Mutational analysis of a nanobody modelled against a Steroidobacter DsbD domain protein

The starting design is a 125-residue nanobody that sits mainly against loops of its target, a protein-disulfide reductase DsbD domain-containing protein from Steroidobacter. The structures and binding outcomes described here are all computed, and none has been measured. Residues are numbered sequentially along each chain, not by an antibody scheme.

Target sequence: MRLRNLLLATVATLISTTAVHANDADTAVKWQWRVEPSAVKPGEDAEIIFSAAIPEGFILYSSDFSAELGPRPAKFSYEARDDIEIKGPIAAVESKRKKDKVFGSEYSYFANRAEFRQKVRVLKSDTTLTGRIDGQTCQEKDGVCLLFKEPFSIRLN

Starting nanobody sequence: QVQLVESGGGSVQAGGSLRLSCAASGSISSFYAVGWFRQAPGKEREGVAALIVRSGKAYYANSVKGRFTVSLDNAKNTVYLQMNSLKPEDTALYYCAAAPERPGGGFTSRSLGYWGQGTQVTVSA

A model of the two together, with the target as the first chain:
């Protein structure tokens, strides 16, 4: 008898909650990450794969350009650790390139989806890598830019 | 809180020269980039020249390359635009612009937040 009354109240609350958040989610870049292979032993190499879903009408500036007058590239920062070795720079996968017509600045970007890959070596068991992605999206039509700072915490084994 | 004041505009015949100045209230040596934009009547504001402060590297629109030179005098806290071989098409309101930090959208009219009031340059045929 107690369990049936709780279920009816829960159903009504869920409908209200889903409607409130839909618009905010539509404008934000949505990040997710995974590790390949999924079970990494100490002494082994792995690759962290960062994926972004980019809202329609926006672009995400990539990490693989350095033009001084161009837009700010995405930056991947990691907390320093003894138990994980960061192997080389972050790699942007199939970013698009564009050259600014006025000053000749070259930059790279993504639309719809983005993928970045970080090679690591895991040195100990029970390791977690933390850090942050700093970047921006800009609306293609109106040029409005949104800065973001996306913290991450990634269990490697 | 960065203030920019342009001067040196005026009227000149085609083929002539002008030098624009932009005095800054903040220390220009600490800025990321400074530069010049222009806007002709009925047209969008466009980039003309830009300078990366730390390296001294200059960038120019194709329409002004070889004729215009951007420079910086740290001691006078002033940005210059030397304009030679002026053409009627260079007629515009010229704006100084600054980026104290690297702008997120790049050095563009849409991304920059610090502008002078503008100085008029008129080039007669």
């Amino acid at each position: 008898m107690r369990l049936r009354n709780l279920l009816l109240a829960t159903v009504a609350t869920l409908i209200s909650t889903t409607a409130v958040h839909a618009n905010d989610a539509d404008t934000a870049v949505k990040w997710q990450w995974r590790v390949e292979p999924s079970a990494v032993k100490p002494g082994e190499d792995a690759e962290i794969i960062f994926s972004a879903a980019i809202p329609e009408g926006f672009i995400l500036y990539s990490s693989d350009f350095s033009a001084e007058l161009g837009p700010r590239p995405a930056k991947f920062s990691y907390e320093a650790r003894d138990d994980i070795e960061i192997k080389g720079p972050i790699a942007a996968v199939e970013s698009k390139r564009k050259k600014d017509k006025v000053f000749g600045s070259e930059y790279s970007y993504f639309a719809n989806r983005a993928e970045f890959r970080q090679k690591v070596r895991v040195l100990k068991s029970d390791t977690t890598l933390t850090g942050r992605i700093d970047g921006q999206t800009c609306q293609e039509k109106d040029g409005v830019c949104l800065l973001f700072k996306e913290p991450f915490s990634i269990r490697l084994n | 809180q960065v203030q920019l004041v342009e001067s040196g505009g005026g009227s000149v015949q085609a083929g002539g020269s002008l030098r624009l100045s932009c005095a800054a209230s903040g220390s220009i040596s600490s800025f990321y980039a400074v530069g010049w934009f222009r806007q002709a009547p009925g047209k969008e504001r466009e980039g003309v020249a830009a300078l990366i402060v730390r390296s001294g590297k200059a960038y120019y629109a194709n329409s002004v390359k070889g004729r215009f030179t951007v420079s910086l005098d740290n001691a006078k806290n002033t940005v210059y635009l030397q304009m030679n071989s002026l053409k009627p098409e260079d007629t515009a309101l010229y704006y100084c612009a600054a980026a104290p930090e690297r702008p997120g959208g790049g050095f563009t009219s849409r991304s920059l937040g610090y502008w002078g009031q503008g100085t008029q340059v008129t080039v007669s045929a």

In CDR1, Tyr32 lies against target Glu68 and hydrogen-bonds to its backbone. In CDR2, Ala50 and Tyr59 pack against target Leu69 and Phe103, Tyr59 also hydrogen-bonds to Glu68, and Ile52 rests on Glu68 and Leu69. In CDR3, Arg102 and Gly104 form hydrogen bonds along the target loop from Ala67 to Arg72, and Gly104 also reaches target Gln136. Binder Phe107 meets target Leu69, and Arg110 rests on target Gly143. Each trial mutates the nanobody and is compared with the working design, the best obtained up to that point.

Trial 1 is Phe107Gln in CDR3, and the bottom line is poorer predicted binding. The phenylalanine packs against target Leu69 while their backbones share a hydrogen bond. The variant cannot be placed reliably on the target, so its contacts are unknown, but a polar amide is probably a poor partner for the leucine.

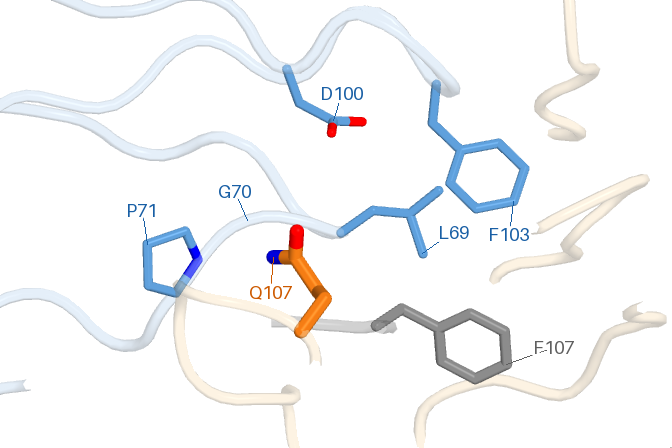
Phe107Gln laid onto the earlier pose near target Leu69 and Phe103, with the old side chain in gray, the new one in orange and target residues in blue. Dashes in these pictures mark polar contacts in a single prediction; only those that persist from model to model count as bonds in the text.

If we introduce Gly104Asn in trial 2, we see steady predicted binding. The glycine's backbone hydrogen bonds to target Arg72 and Gln136 give way to asparagine packing against target Leu147. Elsewhere, binder Phe107 gains contact with target Phe103, and Tyr32 stops packing on Glu68. The gains and losses appear to cancel, and the mutation is not kept.

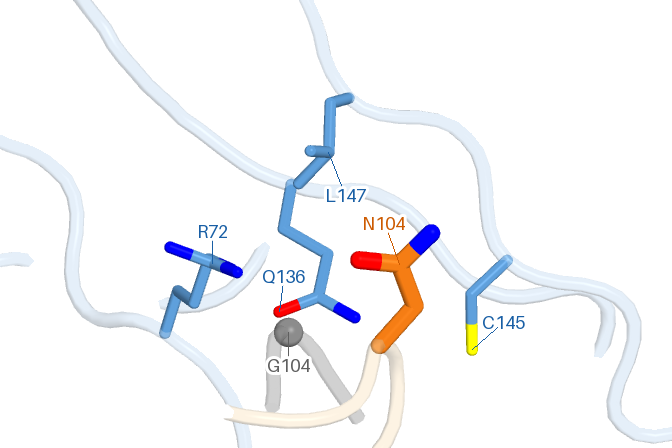
Gly104Asn with target Arg72, Gln136, Cys145 and Leu147.

Predicted affinity after Tyr59Val, in trial 3, stands below that of the working design. This CDR2 tyrosine offers both a ring for target Leu69 and Phe103 and a hydrogen bond for Glu68. No dependable pose emerges for valine, which lacks the hydroxyl and is probably too short to cover the same surface.

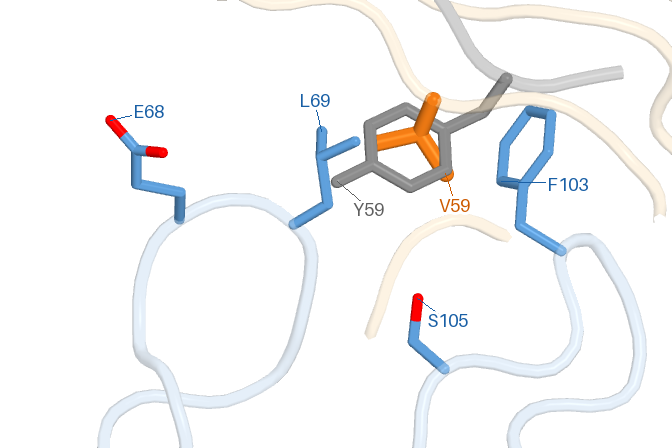
Tyr59Val with target Glu68, Leu69 and Phe103.

Where Tyr59Leu is made, in trial 4, predicted affinity slips. Leucine reaches farther than valine and could in principle suit target Leu69 and Phe103, but it cannot hydrogen-bond to Glu68 through its side chain. The binding mode is again uncertain, and hydrophobicity alone seems insufficient here.

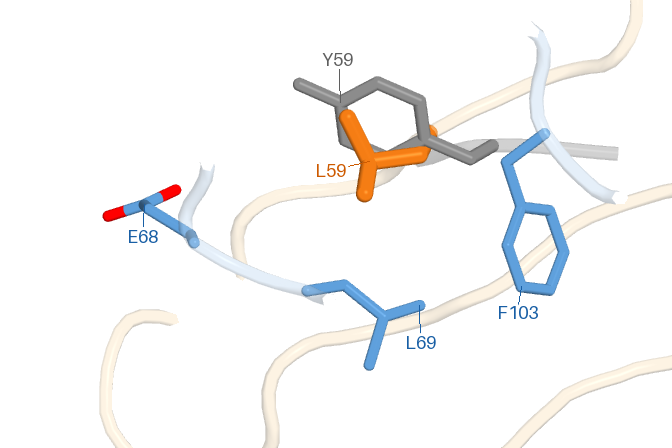
Tyr59Leu beside target Glu68, Leu69 and Phe103.

In trial 5, the Tyr32Val variant is set against the working design, and its predicted binding is far inferior. The CDR1 tyrosine lies against target Glu68 and bonds to its backbone, whereas the variant finds no convincing position. Valine removes both ring and hydroxyl, so this trial cannot separate their contributions.

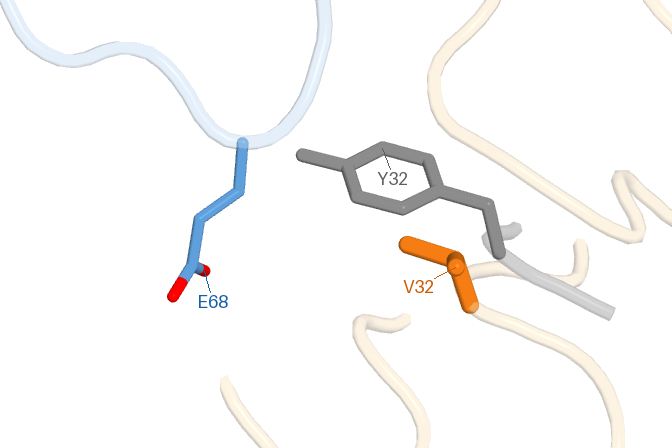
Tyr32Val next to target Glu68.

With Tyr59His/Arg102Lys/Gly104Lys present in trial 6, the binder's hold is expected to loosen. All three original residues hydrogen-bond to the target, with Arg102 bonding to the backbone at Ala67 and Pro71. Lysine keeps the charge of arginine but lacks its broad array of donors, which may matter along an exposed backbone. The variant's pose is unresolved, however, and the loss cannot be assigned to one mutation.

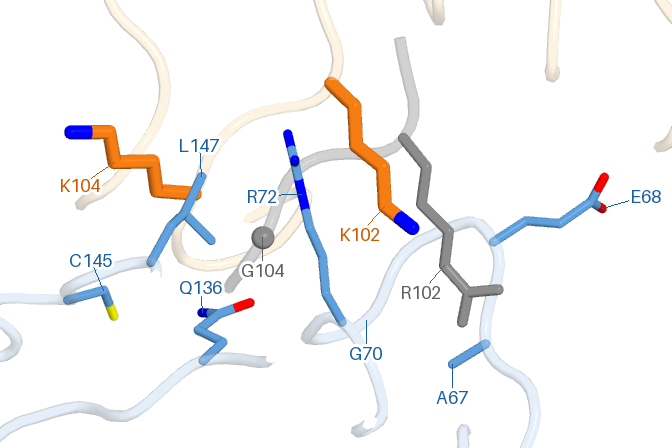
Arg102Lys and Gly104Lys among target Ala67, Glu68, Arg72, Gln136 and Leu147.

Trial 7 combines Lys57Thr/Gly104Asn/Gly105Phe, and on balance predicted binding is essentially unaffected. Lys57 in CDR2 only grazes target Glu68, whereas Thr57 hydrogen-bonds to it, as binder Ser55 now does. Asn104 bonds to target Gln136, and both Asn104 and Phe105 pack against target Cys145. Arg102 adds packing on target Arg72, and the Tyr59 bond moves to the Glu68 backbone. In exchange, the backbone bonds from binder 104 to Arg72 and from Phe107 to Leu69 disappear, as does the contact of Arg110 with Gly143. The interface is rearranged without net benefit, and the set is not kept.

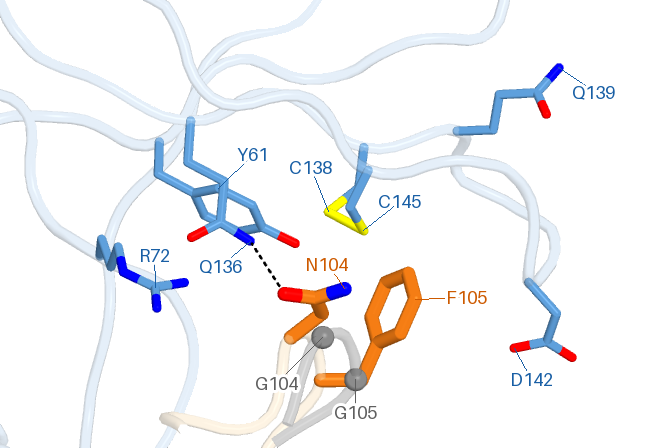
Gly104Asn and Gly105Phe near target Gln136, Cys138 and Cys145, with the old binder laid onto the new pose.

Introducing Tyr32Phe in trial 8 gives steady predicted binding. Phenylalanine loses the hydrogen bond to the target Glu68 backbone and only brushes that residue, so the hydroxyl appears dispensable in this design. Taken with the valine result, this suggests that the ring matters more, although its slight target contact does not explain why. Tyr32 stays.

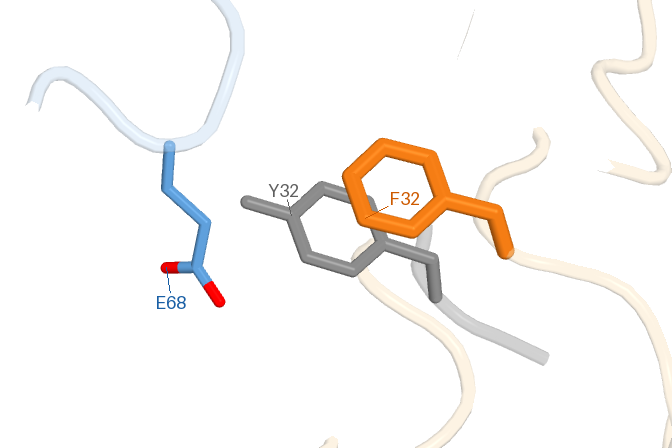
Tyr32Phe beside target Glu68.

After Gly105Tyr/Gly106Ile/Phe107Arg in trial 9, computed affinity falls below that of the working design. The two glycines make only glancing contacts, Gly105 with target Pro71, Gln136 and Cys145, and Gly106 with target Leu69 to Pro71. The variant has no reliable placement. Added bulk in the loop or a charge in place of the ring on Leu69 could be responsible, but the effects are not separable.

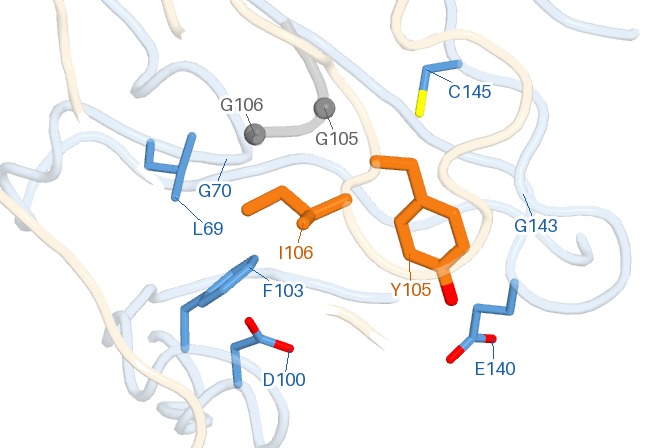
Gly105Tyr and Gly106Ile near target Leu69, Gly70, Phe103 and Cys145.

Where Ile52Leu/Phe107Tyr/Arg110Pro is made, in trial 10, modelled affinity drops. The set reshapes the residue resting on target Glu68 and Leu69, adds a hydroxyl to the ring on Leu69, and puts a backbone-restricting proline in place of the arginine at target Gly143. No trustworthy pose results, and any of the three could contribute.

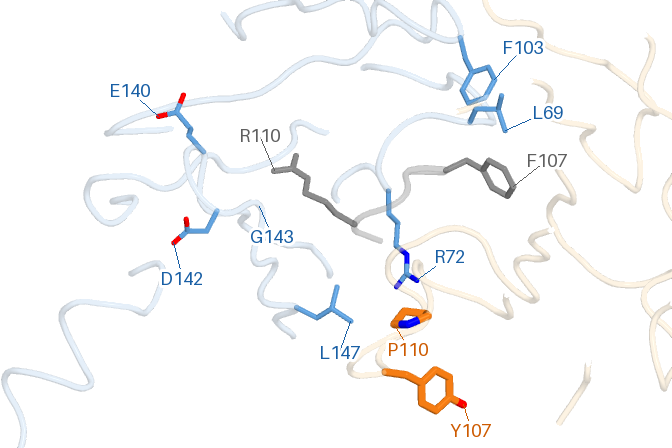
Arg110Pro and Phe107Tyr laid onto the earlier pose near target Leu69, Phe103, Asp142 and Gly143.

The Tyr59Ile variant of trial 11 is predicted to be inferior to the working design. Its placement is uncertain, and like valine and leucine it offers neither a flat ring for target Leu69 and Phe103 nor a donor for Glu68. The three aliphatic replacements together suggest that this position needs one or both of those features.

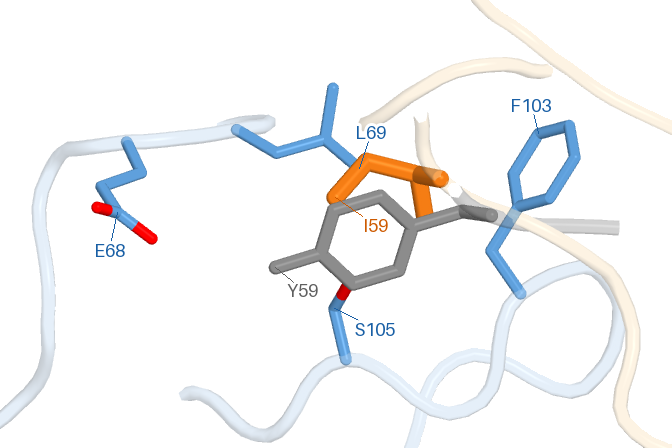
Tyr59Ile with target Glu68, Leu69 and Phe103.

Provided Ile52Tyr is present, as in trial 12, the binder's hold is predicted to loosen greatly. Isoleucine fits against target Glu68 and Leu69 from within CDR2, while the tyrosine variant yields no credible pose. A plausible reading is that the space suits a compact branched side chain and cannot take a long, rigid ring.

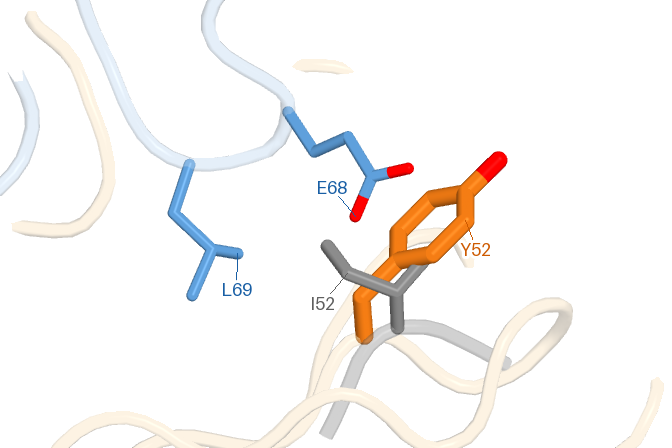
Ile52Tyr beside target Glu68 and Leu69.

For Gly106Arg in trial 13, the bottom line is poorer predicted binding. The glycine makes only light contact with target Leu69, Gly70 and Pro71, and the variant's contacts cannot be established. Glycine may supply close approach or a backbone shape that larger residues disfavor, which would also fit the earlier set containing Ile106.

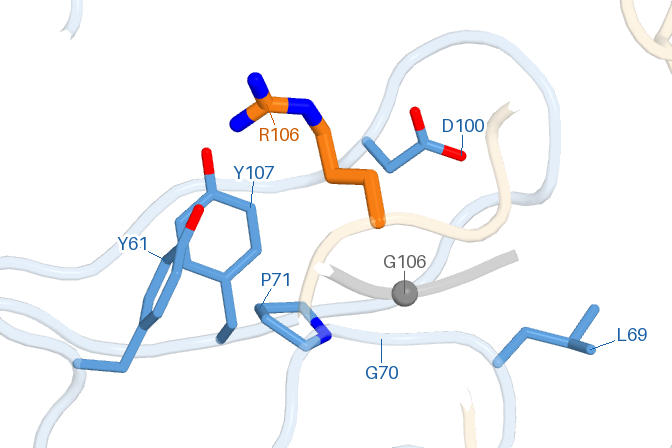
Gly106Arg laid onto the earlier pose near target Tyr61, Leu69, Gly70 and Pro71.

If we introduce Arg110Tyr in trial 14, the models indicate looser binding. The CDR3 arginine rests on target Gly143, in a loop that also carries the acidic Glu140 and Asp142. The variant is not placed with confidence. Loss of a positive charge near that loop is a possible cause, and the earlier proline would remove it too.

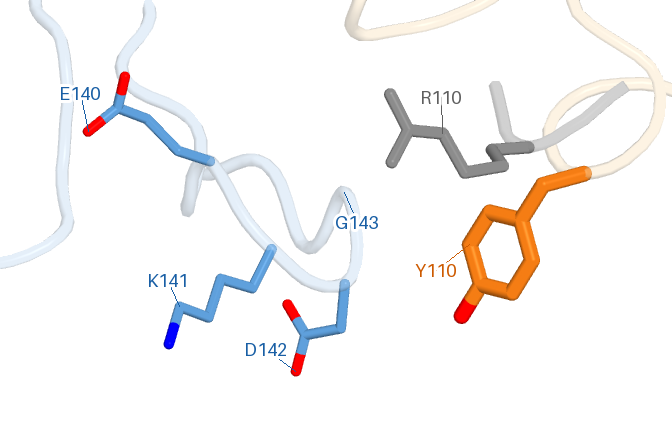
Arg110Tyr near target Glu140, Lys141, Asp142 and Gly143.

Predicted affinity after Ala50Gln, in trial 15, stands far below that of the working design. The alanine methyl group in CDR2 packs against target Leu69 and Phe103. No dependable pose is found for glutamine, which probably crowds these residues and brings a polar group into a nonpolar contact.

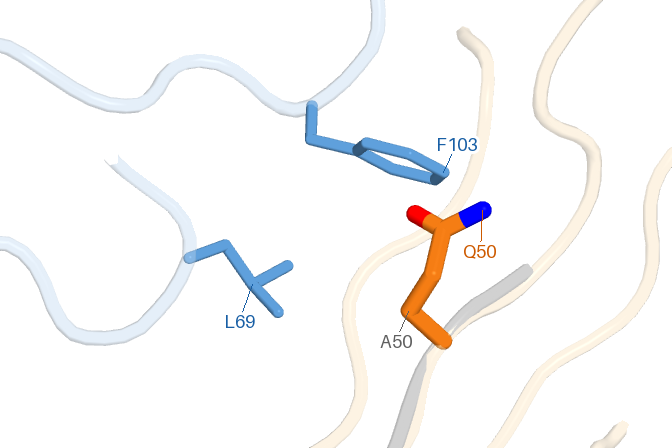
Ala50Gln laid onto the earlier pose beside target Leu69 and Phe103.

Where Pro103Lys/Gly104Ser/Gly105His is made, in trial 16, predicted affinity climbs sharply. Binder Pro103 and Gly105 only skim the target. Lys103 now packs against target Cys145 and Leu147, presumably through its aliphatic stem, while His105 packs against target Ile59 and Cys138 and hydrogen-bonds to target Tyr61. Ser104 retains the backbone bond to Gln136 but not that to Arg72.

Elsewhere, Tyr32 gains a bond to the target Gly70 backbone and stops packing on Glu68. Ser55 bonds to Glu68, the Tyr59 bond shifts to the Glu68 backbone, and Phe107 loses its backbone bond to Leu69. The gain probably reflects CDR3 engaging the target's strands more fully, although this trial cannot divide the credit. All three mutations enter the working design.

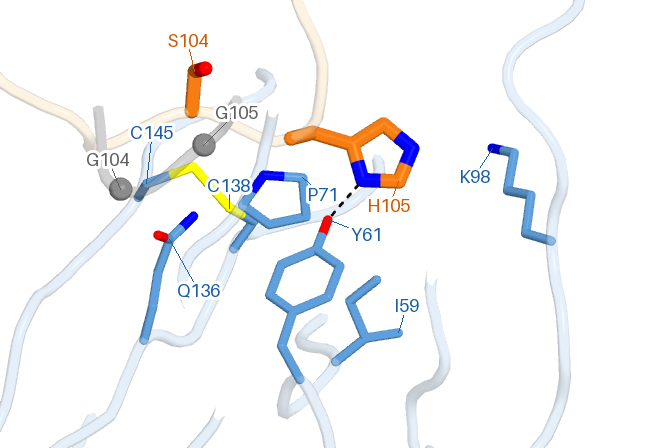
Gly105His and Gly104Ser with target Ile59, Tyr61, Gln136, Cys138 and Cys145.

In trial 17, the His105Phe variant is set against this new working design, and its predicted binding is far inferior. Phenylalanine keeps no stable target contact, giving up the packing on Ile59 and Cys138 and the bond to Tyr61. Binder Lys103 also leaves Cys145, binder Phe107 leaves target Phe103, and Tyr59 loses its bond to the Glu68 backbone. Histidine's polar ring appears to anchor the loop in a way that a purely hydrophobic ring does not, consistent with the lack of gain when Phe105 appeared in trial 7. His105 is retained.

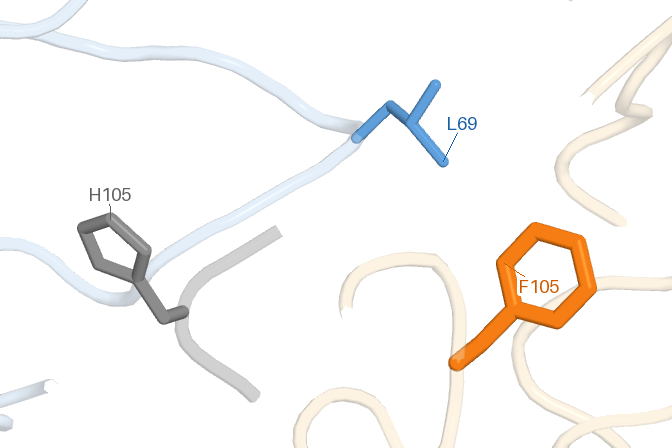
His105Phe with target Leu69, the old binder laid onto the new pose.

With Lys57Thr present in trial 18, the binder's hold is expected to tighten. The lysine makes only marginal contact with target Glu68, whereas threonine hydrogen-bonds to it. A short hydroxyl side chain seems better placed here than a long, flexible one, even one with a complementary charge. The same mutation belonged to a neutral set in trial 7, but here its effect is isolated, and it is kept.

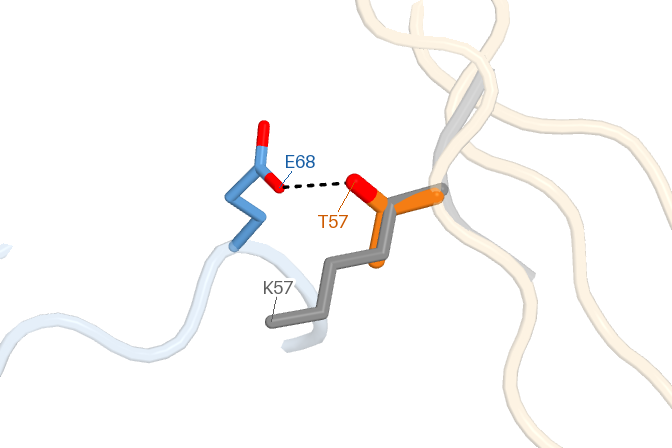
Lys57Thr beside target Glu68.

The best design overall carries Lys57Thr/Pro103Lys/Gly104Ser/Gly105His. It is predicted to bind far better than the starting design, with moderate confidence in the modelled interface.

Final nanobody sequence: QVQLVESGGGSVQAGGSLRLSCAASGSISSFYAVGWFRQAPGKEREGVAALIVRSGTAYYANSVKGRFTVSLDNAKNTVYLQMNSLKPEDTALYYCAAAPERKSHGFTSRSLGYWGQGTQVTVSA

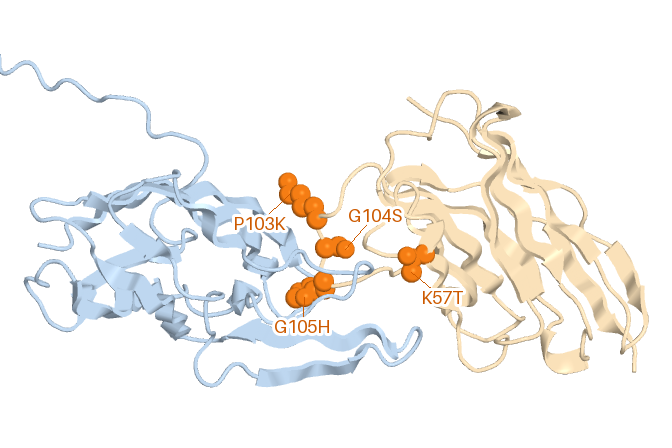
The whole final complex, with the target in pale blue, the binder in pale orange and the side chains that differ from the start as orange spheres.

The predictions favor a binder that surrounds target Glu68 and Leu69. Around Glu68 they favor hydrogen-bond donors, supplied by Ser55, Thr57 and Tyr59, and an aromatic residue at binder position 32. Against target Leu69 and Phe103 they favor closely fitted nonpolar surfaces from a small Ala50 and the rings of Tyr59 and Phe107, with a compact Ile52 also on Leu69. Arg102 bonds along the target backbone between Ala67 and Arg72, although it is never tested alone.

On the target's strands, the models favor histidine at binder position 105, packing on Ile59 and Cys138 and bonding to Tyr61 and the Gln139 backbone. Lys103 on Cys145 and Leu147 and Ser104 at Gln136 accompany it, their separate value unknown. They also favor keeping glycine at 106 and arginine at 110, which forms a salt bridge with target Asp142 in the final model. The changes they disfavor are glutamine at binder position 50 or 107, tyrosine at 52 or 110, aliphatic replacements at 32 or 59, arginine at 106, and phenylalanine in place of His105.